# Mutating a nanobody against a putative Se/S carrier protein

The target is the putative Se/S carrier protein-like domain-containing protein from Bacillota.

Target sequence: MNLDSYYVATFYSTNYALKCEKILKTKNLNIKLIPVPRQVSSNCGLAARFSPECLSIFLDLCKEGTIEVEGVYSVEKDGKSLTFTELDLT

Starting nanobody, numbered sequentially rather than by an antibody scheme: QVQLQESGGGLVQAGGSLRLSCKASGITVSRNLMTWYRQAPGKERELVALIDSVGTTYTVDSVKGRFTISRDNVQNTVYLEMNNLKPEDTAVYYCNAWDNSRREHYWGQGTQVTVSS

In silico complex, binder last:
Amino acid sequence: MNLDSYYVATFYSTNYALKCEKILKTKNLNIKLIPVPRQVSSNCGLAARFSPECLSIFLDLCKEGTIEVEGVYSVEKDGKSLTFTELDLT
Amino acid sequence: QVQLQESGGGLVQAGGSLRLSCKASGITVSRNLMTWYRQAPGKERELVALIDSVGTTYTVDSVKGRFTISRDNVQNTVYLEMNNLKPEDTAVYYCNAWDNSRREHYWGQGTQVTVSS
């Protein structure tokens, strides 16, 4: 698949990643657990990748405390390289 | 130096079973996140199963009930028991270790699993 931009969430531990995946699948949101990318610093070797259409709902779940994340990054393809920009979740 | 060596792949008829092994050196499987991924031709690599340092296991829905991850801490080896195999399970299977102290992934070279109809 050719995704020009997407989002990556990082987690404090595997338990947080697995809970996130379960909740998002219950809400029919398209999420994929991936190895955490080298470009981001994380305490957990798993990250969640999701498409831009999921961002608003994802952030709502974070704000209400349903999902707990270490950080969320916007990922954009610039030629052959990827640019990771951490979102402000406050 | 961290090395992961997968073995146990091969050709099997649909409905058959295989057990994959991931022998680790330079990293302790019981202290780190160990994960199996697979990649079929033309598809993205996808998570299959994991076992973490506290013994939590997880398998993705598409293989739940058919695949089981486990480890042998004495042999420093992680296993993937695959039962009732289907053609869609055909892929190269990769073992991955997340080293907590270095915050880095280590990968095996992969083992081919081919399931014929």

All structures and effects on binding here are computed, not measured, and reflect how a structure prediction model judges the interface.

## Trial 1

Q: The starting nanobody is our template. What does T57P do in its CDR2?

A: It is predicted to diminish binding, so the template stays. Thr57 has no lasting target contact, yet with proline the binder cannot be placed confidently. Proline may distort the backbone beside binder Tyr58, which does touch the target.

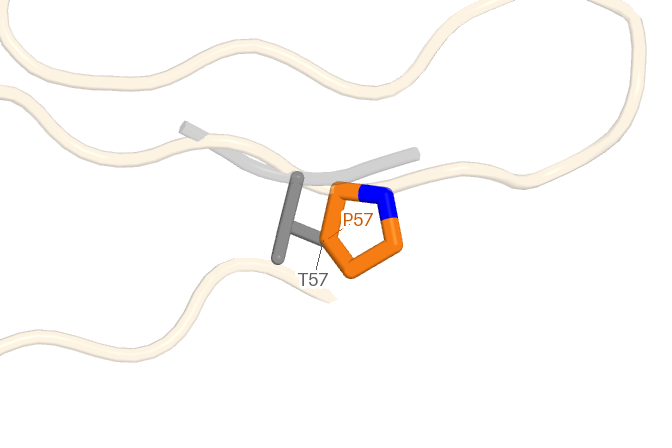
The T57P site, with the old side chain gray and the new one orange; target residues, blue in close-ups, are too distant to appear. Only one of the repeated predictions is pictured each time, with dashes for its possible hydrogen bonds; the discussion ignores those that don't recur across predictions.

## Trial 2

Q: What about L33H in CDR1, with D52H and Y58F in CDR2?

A: This variant is inferior by the score and is dropped. In the template, Leu33 rests on target Gly45, Asp52 meets target Thr14, and Tyr58 lies against target Leu18 while hydrogen-bonding to Glu21. Phenylalanine lacks the hydroxyl for that bond, but no reliable complex emerges, and any of the mutations could be responsible.

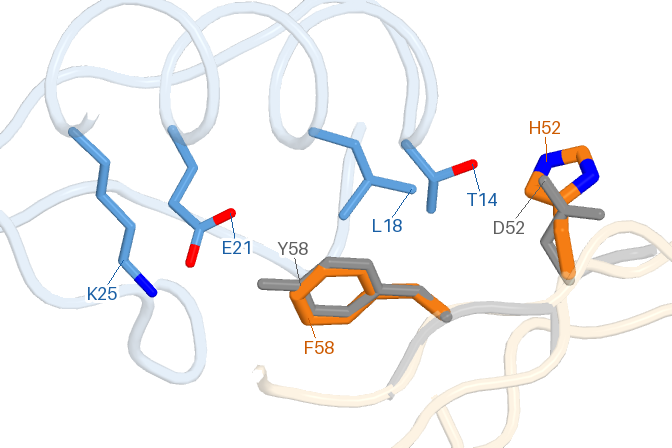
Y58F and D52H with target Thr14, Leu18, Glu21 and Lys25.

## Trial 3

Q: Suppose CDR3 takes W98Y, R103S and H105M. What follows?

A: The design is predicted to bind far more tightly and becomes the template. Tyr98 keeps tryptophan's packing against target Val36, Cys44 and Gly45, adding a hydrogen bond to the Ser42 backbone. Ser103 gives up arginine's hydrogen bonds to target Ser41 and Asn43 and only grazes Ser42. Met105 still covers target Pro35 and Gly45, but loses histidine's Val36 packing and its bonds to the target backbone. The gain comes despite lost hydrogen bonds, and no single mutation can claim it.

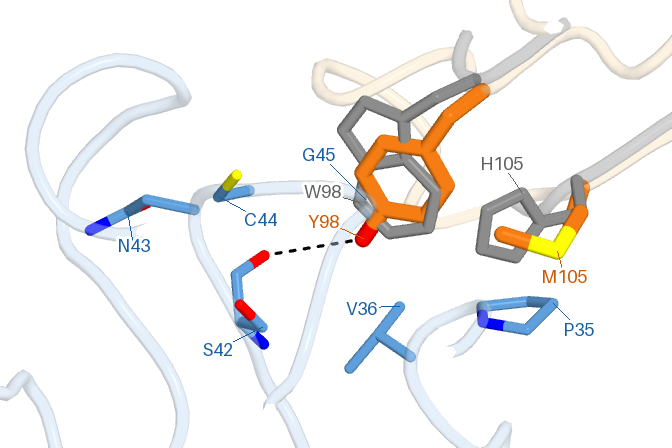
W98Y and H105M with target Pro35, Val36, Ser42, Cys44 and Gly45.

## Trial 4

Q: How does Y58R fare alone?

A: It is predicted to boost binding and is carried forward. Arg58 still lies against target Leu18 and replaces the hydrogen bond to Glu21 with a salt bridge, which plausibly outweighs repulsion from nearby target Lys25. CDR3 may contribute too: Tyr98 and Ser103 now pack against target Ser42 and Ser41 respectively, and binder Asn100 hydrogen-bonds to the backbone of target Asn43.

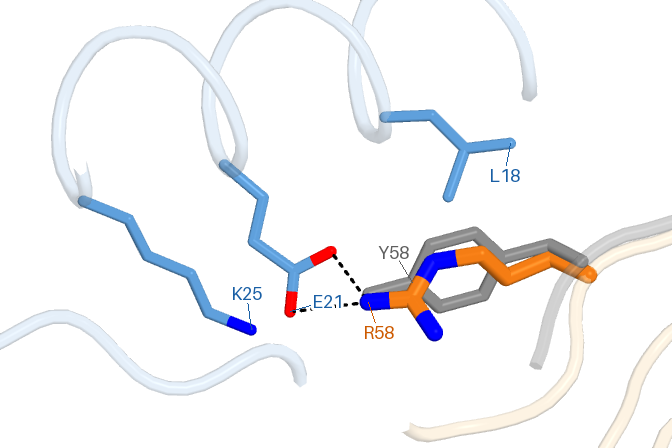
Y58R with target Leu18, Glu21 and Lys25.

## Trial 5

Q: What happens with L50R and T56N in CDR2, plus S103G?

A: The set is predicted to be very harmful and is discarded. Binder Leu50 packs against target Thr14 and Leu46, Thr56 brushes target Asn15 and Leu18, and Ser103 hydrogen-bonds to target Ser41. The variant has no dependable pose. A charge at the largely nonpolar Leu50 contact is one possible cause.

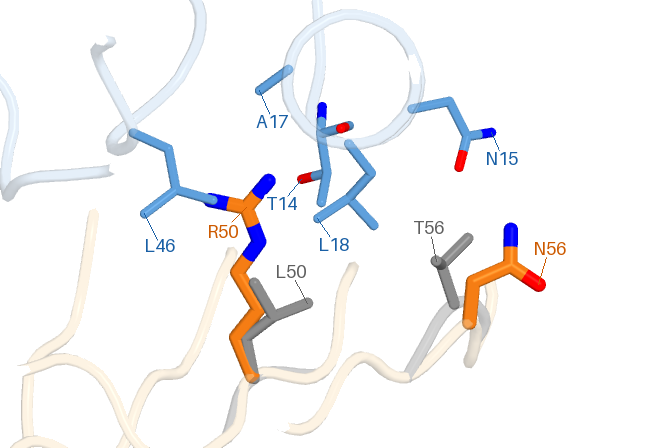
L50R and T56N with target Thr14, Asn15, Leu18 and Leu46.

## Trial 6

Q: And L33I, L50V, T56N and M105K together?

A: Predicted binding is much weaker, the placement is uncertain, and the template stands. Lysine brings a charge where binder Met105 covers target Pro35 and Gly45, while valine shortens the side chain reaching target Thr14 and Leu46. Either could matter, as could the other mutations.

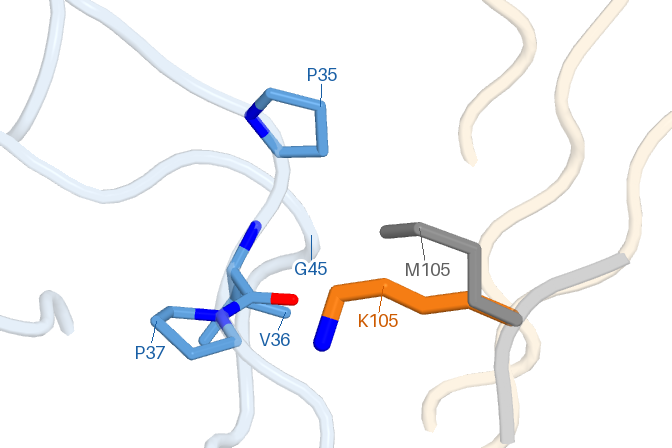
M105K with target Pro35, Val36, Pro37 and Gly45.

## Trial 7

Q: Where do D52N, Y98T, N100H and S103Y take us?

A: To a design far inferior by the score, which is set aside. No trustworthy complex is modelled. Threonine is probably too small to replace the Tyr98 ring against target Val36, Cys44 and Gly45, and the hydrogen bonds to target Asn43 and Ser41 are also at risk.

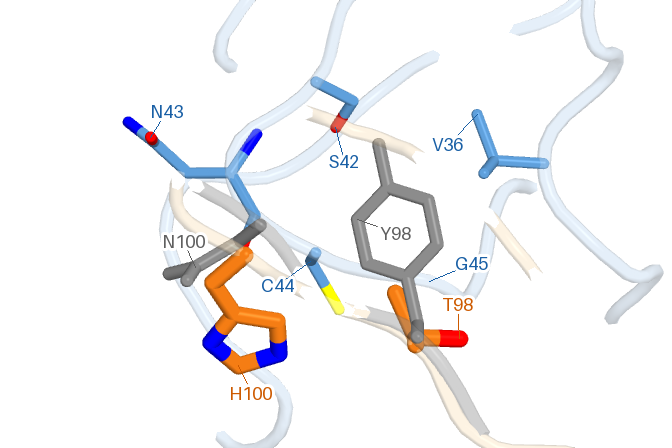
Y98T and N100H with target Val36 and Ser42 through Gly45.

## Trial 8

Q: What would you expect from L33Y, L50G and Y98N?

A: They are predicted to diminish binding sharply and are not kept. The binder's Leu33, Leu50 and Tyr98 together cover the target stretch from Cys44 to Leu46. Enlarging the first and shrinking the others may spoil that fit, though there is no credible pose to inspect.

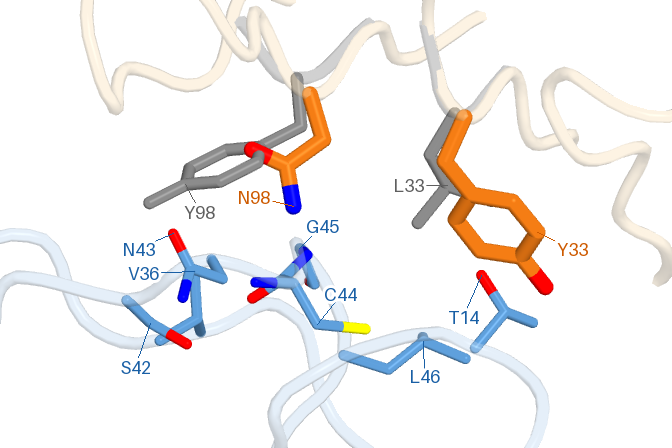
Y98N and L33Y with target Thr14, Val36, Cys44, Gly45 and Leu46.

## Trial 9

Q: How do L33S, D52L, Y98L and N100K compare with the template?

A: They are far inferior by the score, so nothing carries over. The binder finds no convincing position. Serine offers target Gly45 less surface, Leu98 lacks tyrosine's ring and hydroxyl, and the partners of target Thr14 and Asn43 change too, so the causes cannot be separated.

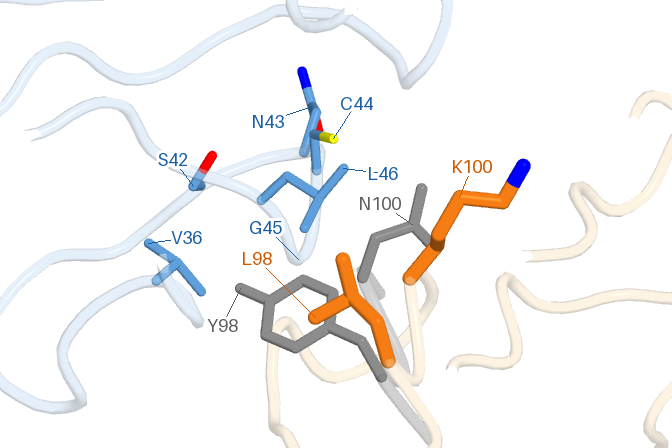
Y98L and N100K with target Val36 and Ser42 through Leu46.

## Trial 10

Q: What does Y98D do by itself?

A: It is predicted to be very harmful, and Tyr98 stays. The ring spans target Val36, Ser42, Cys44 and Gly45, whereas aspartate leaves the complex uncertain. A short, charged side chain probably cannot cover this uncharged patch or repay the cost of shedding its water.

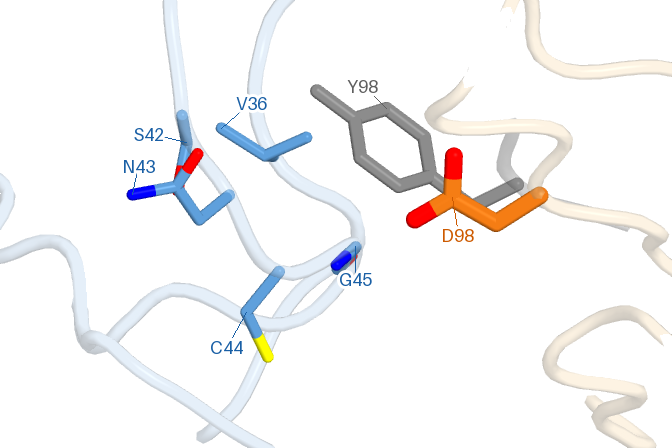
Y98D with target Val36 and Ser42 through Gly45.

## Trial 11

Q: L33I swaps a binder leucine for its isomer. What is the effect?

A: The variant is predicted to bind much more weakly, so leucine remains. Binder Leu33 sits against target Gly45, but isoleucine gives no reliable placement. Packing on glycine means approaching the backbone closely, so shape probably matters as much as hydrophobicity. This mutation could by itself account for trial 6.

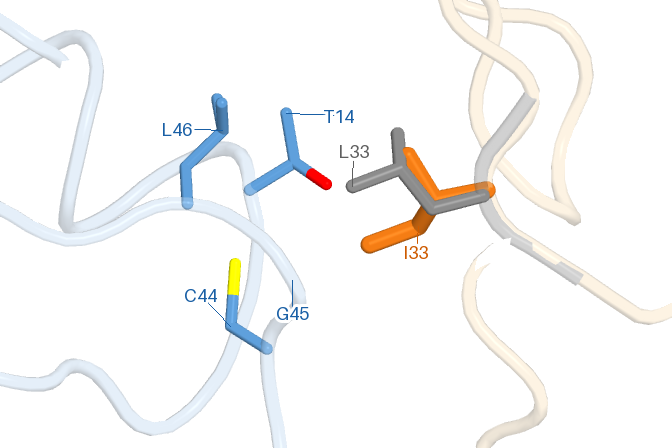
L33I with target Thr14, Cys44, Gly45 and Leu46.

## Trial 12

Q: Now take D52R, R58K, Y98I and S103Y. What results?

A: The combination is predicted to diminish binding greatly and is dropped, with its pose unresolved. Lysine could in principle still pair with target Glu21. Likelier causes are the charge reversal beside target Thr14, the missing ring at binder position 98, or added bulk near target Ser41.

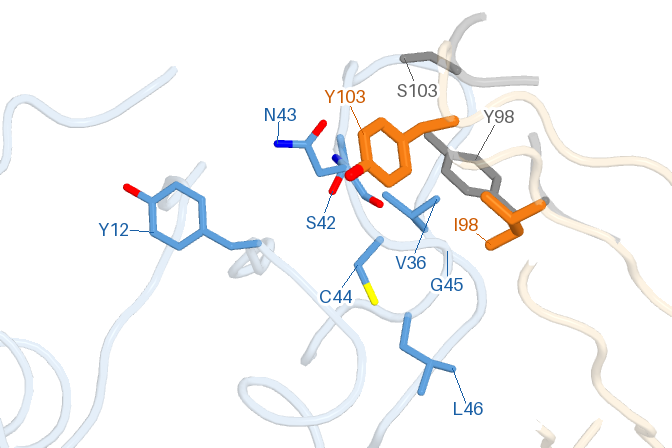
Y98I and S103Y with target Tyr12, Val36 and Ser42 through Leu46.

## Trial 13

Q: What if Y98D comes with L50Q and R58L?

A: This design is far inferior by the score, and the template holds. As with Y98D alone, no dependable complex appears. Leucine also cannot form the salt bridge to target Glu21, and glutamine adds polarity near target Leu46, but their separate costs are unknown.

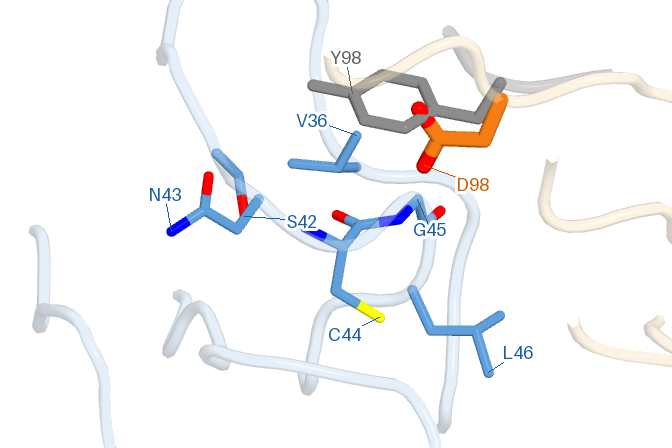
Y98D with target Val36 and Ser42 through Leu46.

## Trial 14

Q: How does Y98E behave?

A: It is predicted to bind far more weakly and is not adopted. The binder takes a different pose, in which Glu98 leaves tyrosine's patch around target Cys44 and hydrogen-bonds to target Ser13, Thr14 and Asn15. The carboxylate seems to prefer polar partners, and those bonds apparently do not make up for the original fit.

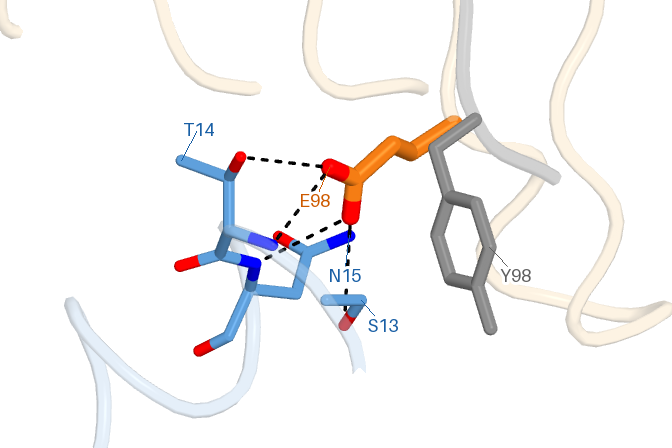
Y98E with target Ser13, Thr14 and Asn15.

## Trial 15

Q: What do V54A, R58H, Y98W and M105H do together?

A: They are predicted to be helpful, giving a new template. Trp98 and His105 restore the starting residues: tryptophan covers target Val36, Cys44 and Gly45, while histidine keeps methionine's contacts and regains packing and a backbone hydrogen bond at target Val36. His58 stays against target Leu18 without the salt bridge, and binder position 54 makes no steady contact before or after.

Hydrogen bonds to target Ser41, Ser42 and Asn43 disappear. A better fit at target Val36 or less repulsion from Lys25 may compensate, but no mutation is isolated.

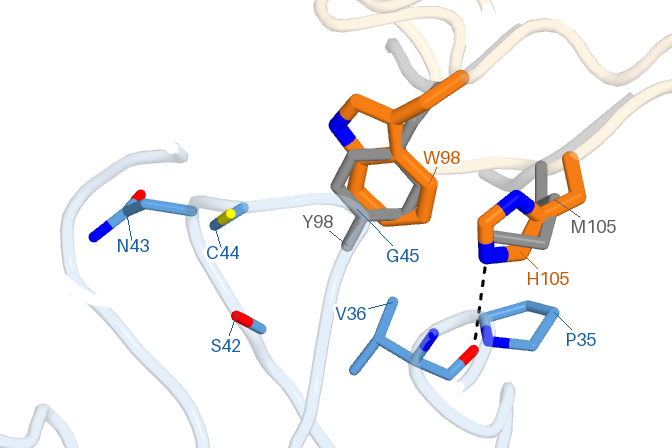
Y98W and M105H with target Pro35, Val36 and Ser42 through Gly45.

## Trial 16

Q: What does L33R do to this template?

A: It is predicted to be very harmful and is discarded. Leucine's contact with target Gly45 gives way to an uncertain pose. A long, charged side chain probably fits poorly at a site that even isoleucine does not suit.

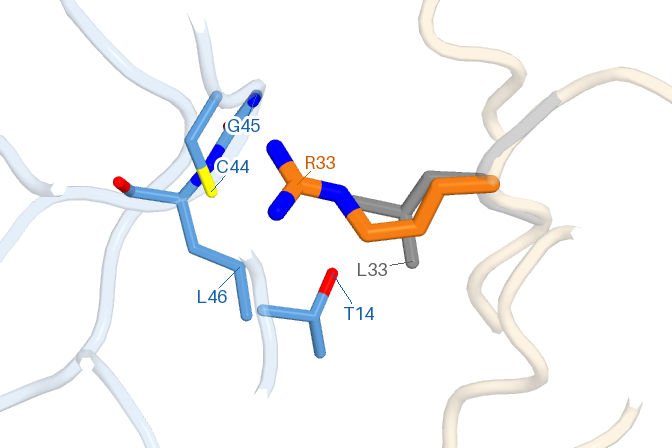
L33R with target Thr14, Cys44, Gly45 and Leu46.

## Trial 17

Q: How about T56I, H58Y, W98Y and N100S?

A: Predicted binding is much weaker, so the template is unchanged. His58 and Trp98 pack against the target, Thr56 only skims target Asn15, and binder Asn100 has no stable contact. The variant cannot be placed reliably, although both tyrosines appear in the trial 3 design. The contacts do not explain this result.

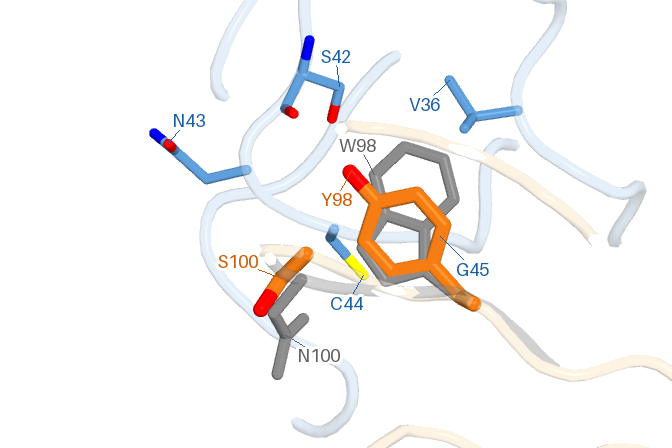
W98Y and N100S with target Val36 and Ser42 through Gly45.

## Trial 18

Q: What comes of L33S, L50I, W98F and S103T?

A: The variant is far inferior by the score and is not kept. Ile50 and Phe98 retain their predecessors' partners, Thr103 lightly touches target Val40 through Ser42, and binder Asn100 gains packing against target Asn43. Ser33, however, loses target Gly45 and only grazes Thr14. That loss is a plausible cause, though it is not tested alone.

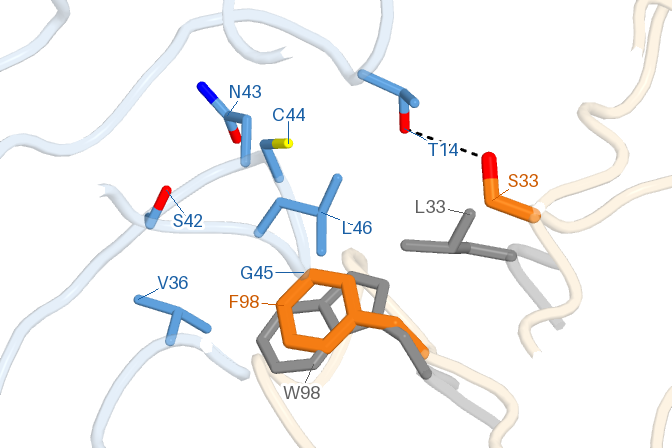
W98F and L33S with target Thr14, Val36, Cys44, Gly45 and Leu46.

## What the target wants

The best design comes from trial 15. It differs from the start by V54A, Y58H and R103S, is predicted to bind far more tightly, and has a confidently modelled interface.

Final sequence: QVQLQESGGGLVQAGGSLRLSCKASGITVSRNLMTWYRQAPGKERELVALIDSAGTTHTVDSVKGRFTISRDNVQNTVYLEMNNLKPEDTAVYYCNAWDNSRSEHYWGQGTQVTVSS

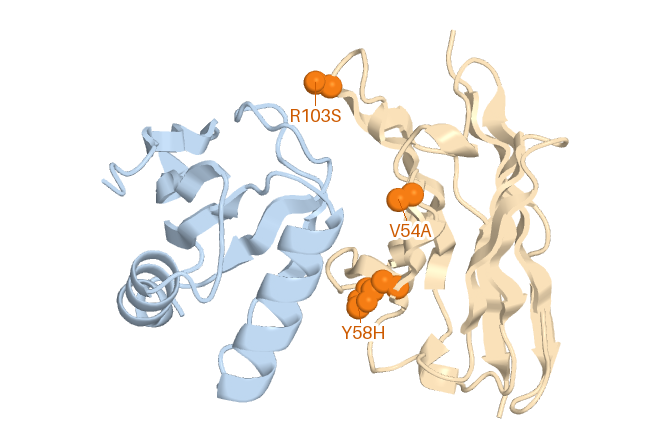
The whole final complex, with the target pale blue, the binder pale orange and side chains that differ from the start as orange spheres.

The predictions favor close packing over target Pro35, Val36 and Cys44 through Leu46. On the binder, that means leucine at 33, tryptophan or tyrosine at 98, and histidine or methionine at 105, with the combination mattering. Leu50 also packs here, though it is never varied alone. Position 58 suits a side chain that reaches target Leu18, such as histidine or arginine, and a salt bridge there appears optional. Small, polar Ser103 appears in every improved design.

The binder's framework contacts are untested but extensive: Tyr37 and Trp107 meet target Pro35, Leu47 meets target Leu33, Glu44 pairs with target Lys32 and Arg49, and Asp61 pairs with target Lys25.

The predictions disfavor an acidic residue at binder position 98, proline at 57, and every tested replacement of the binder's Leu33, even isoleucine.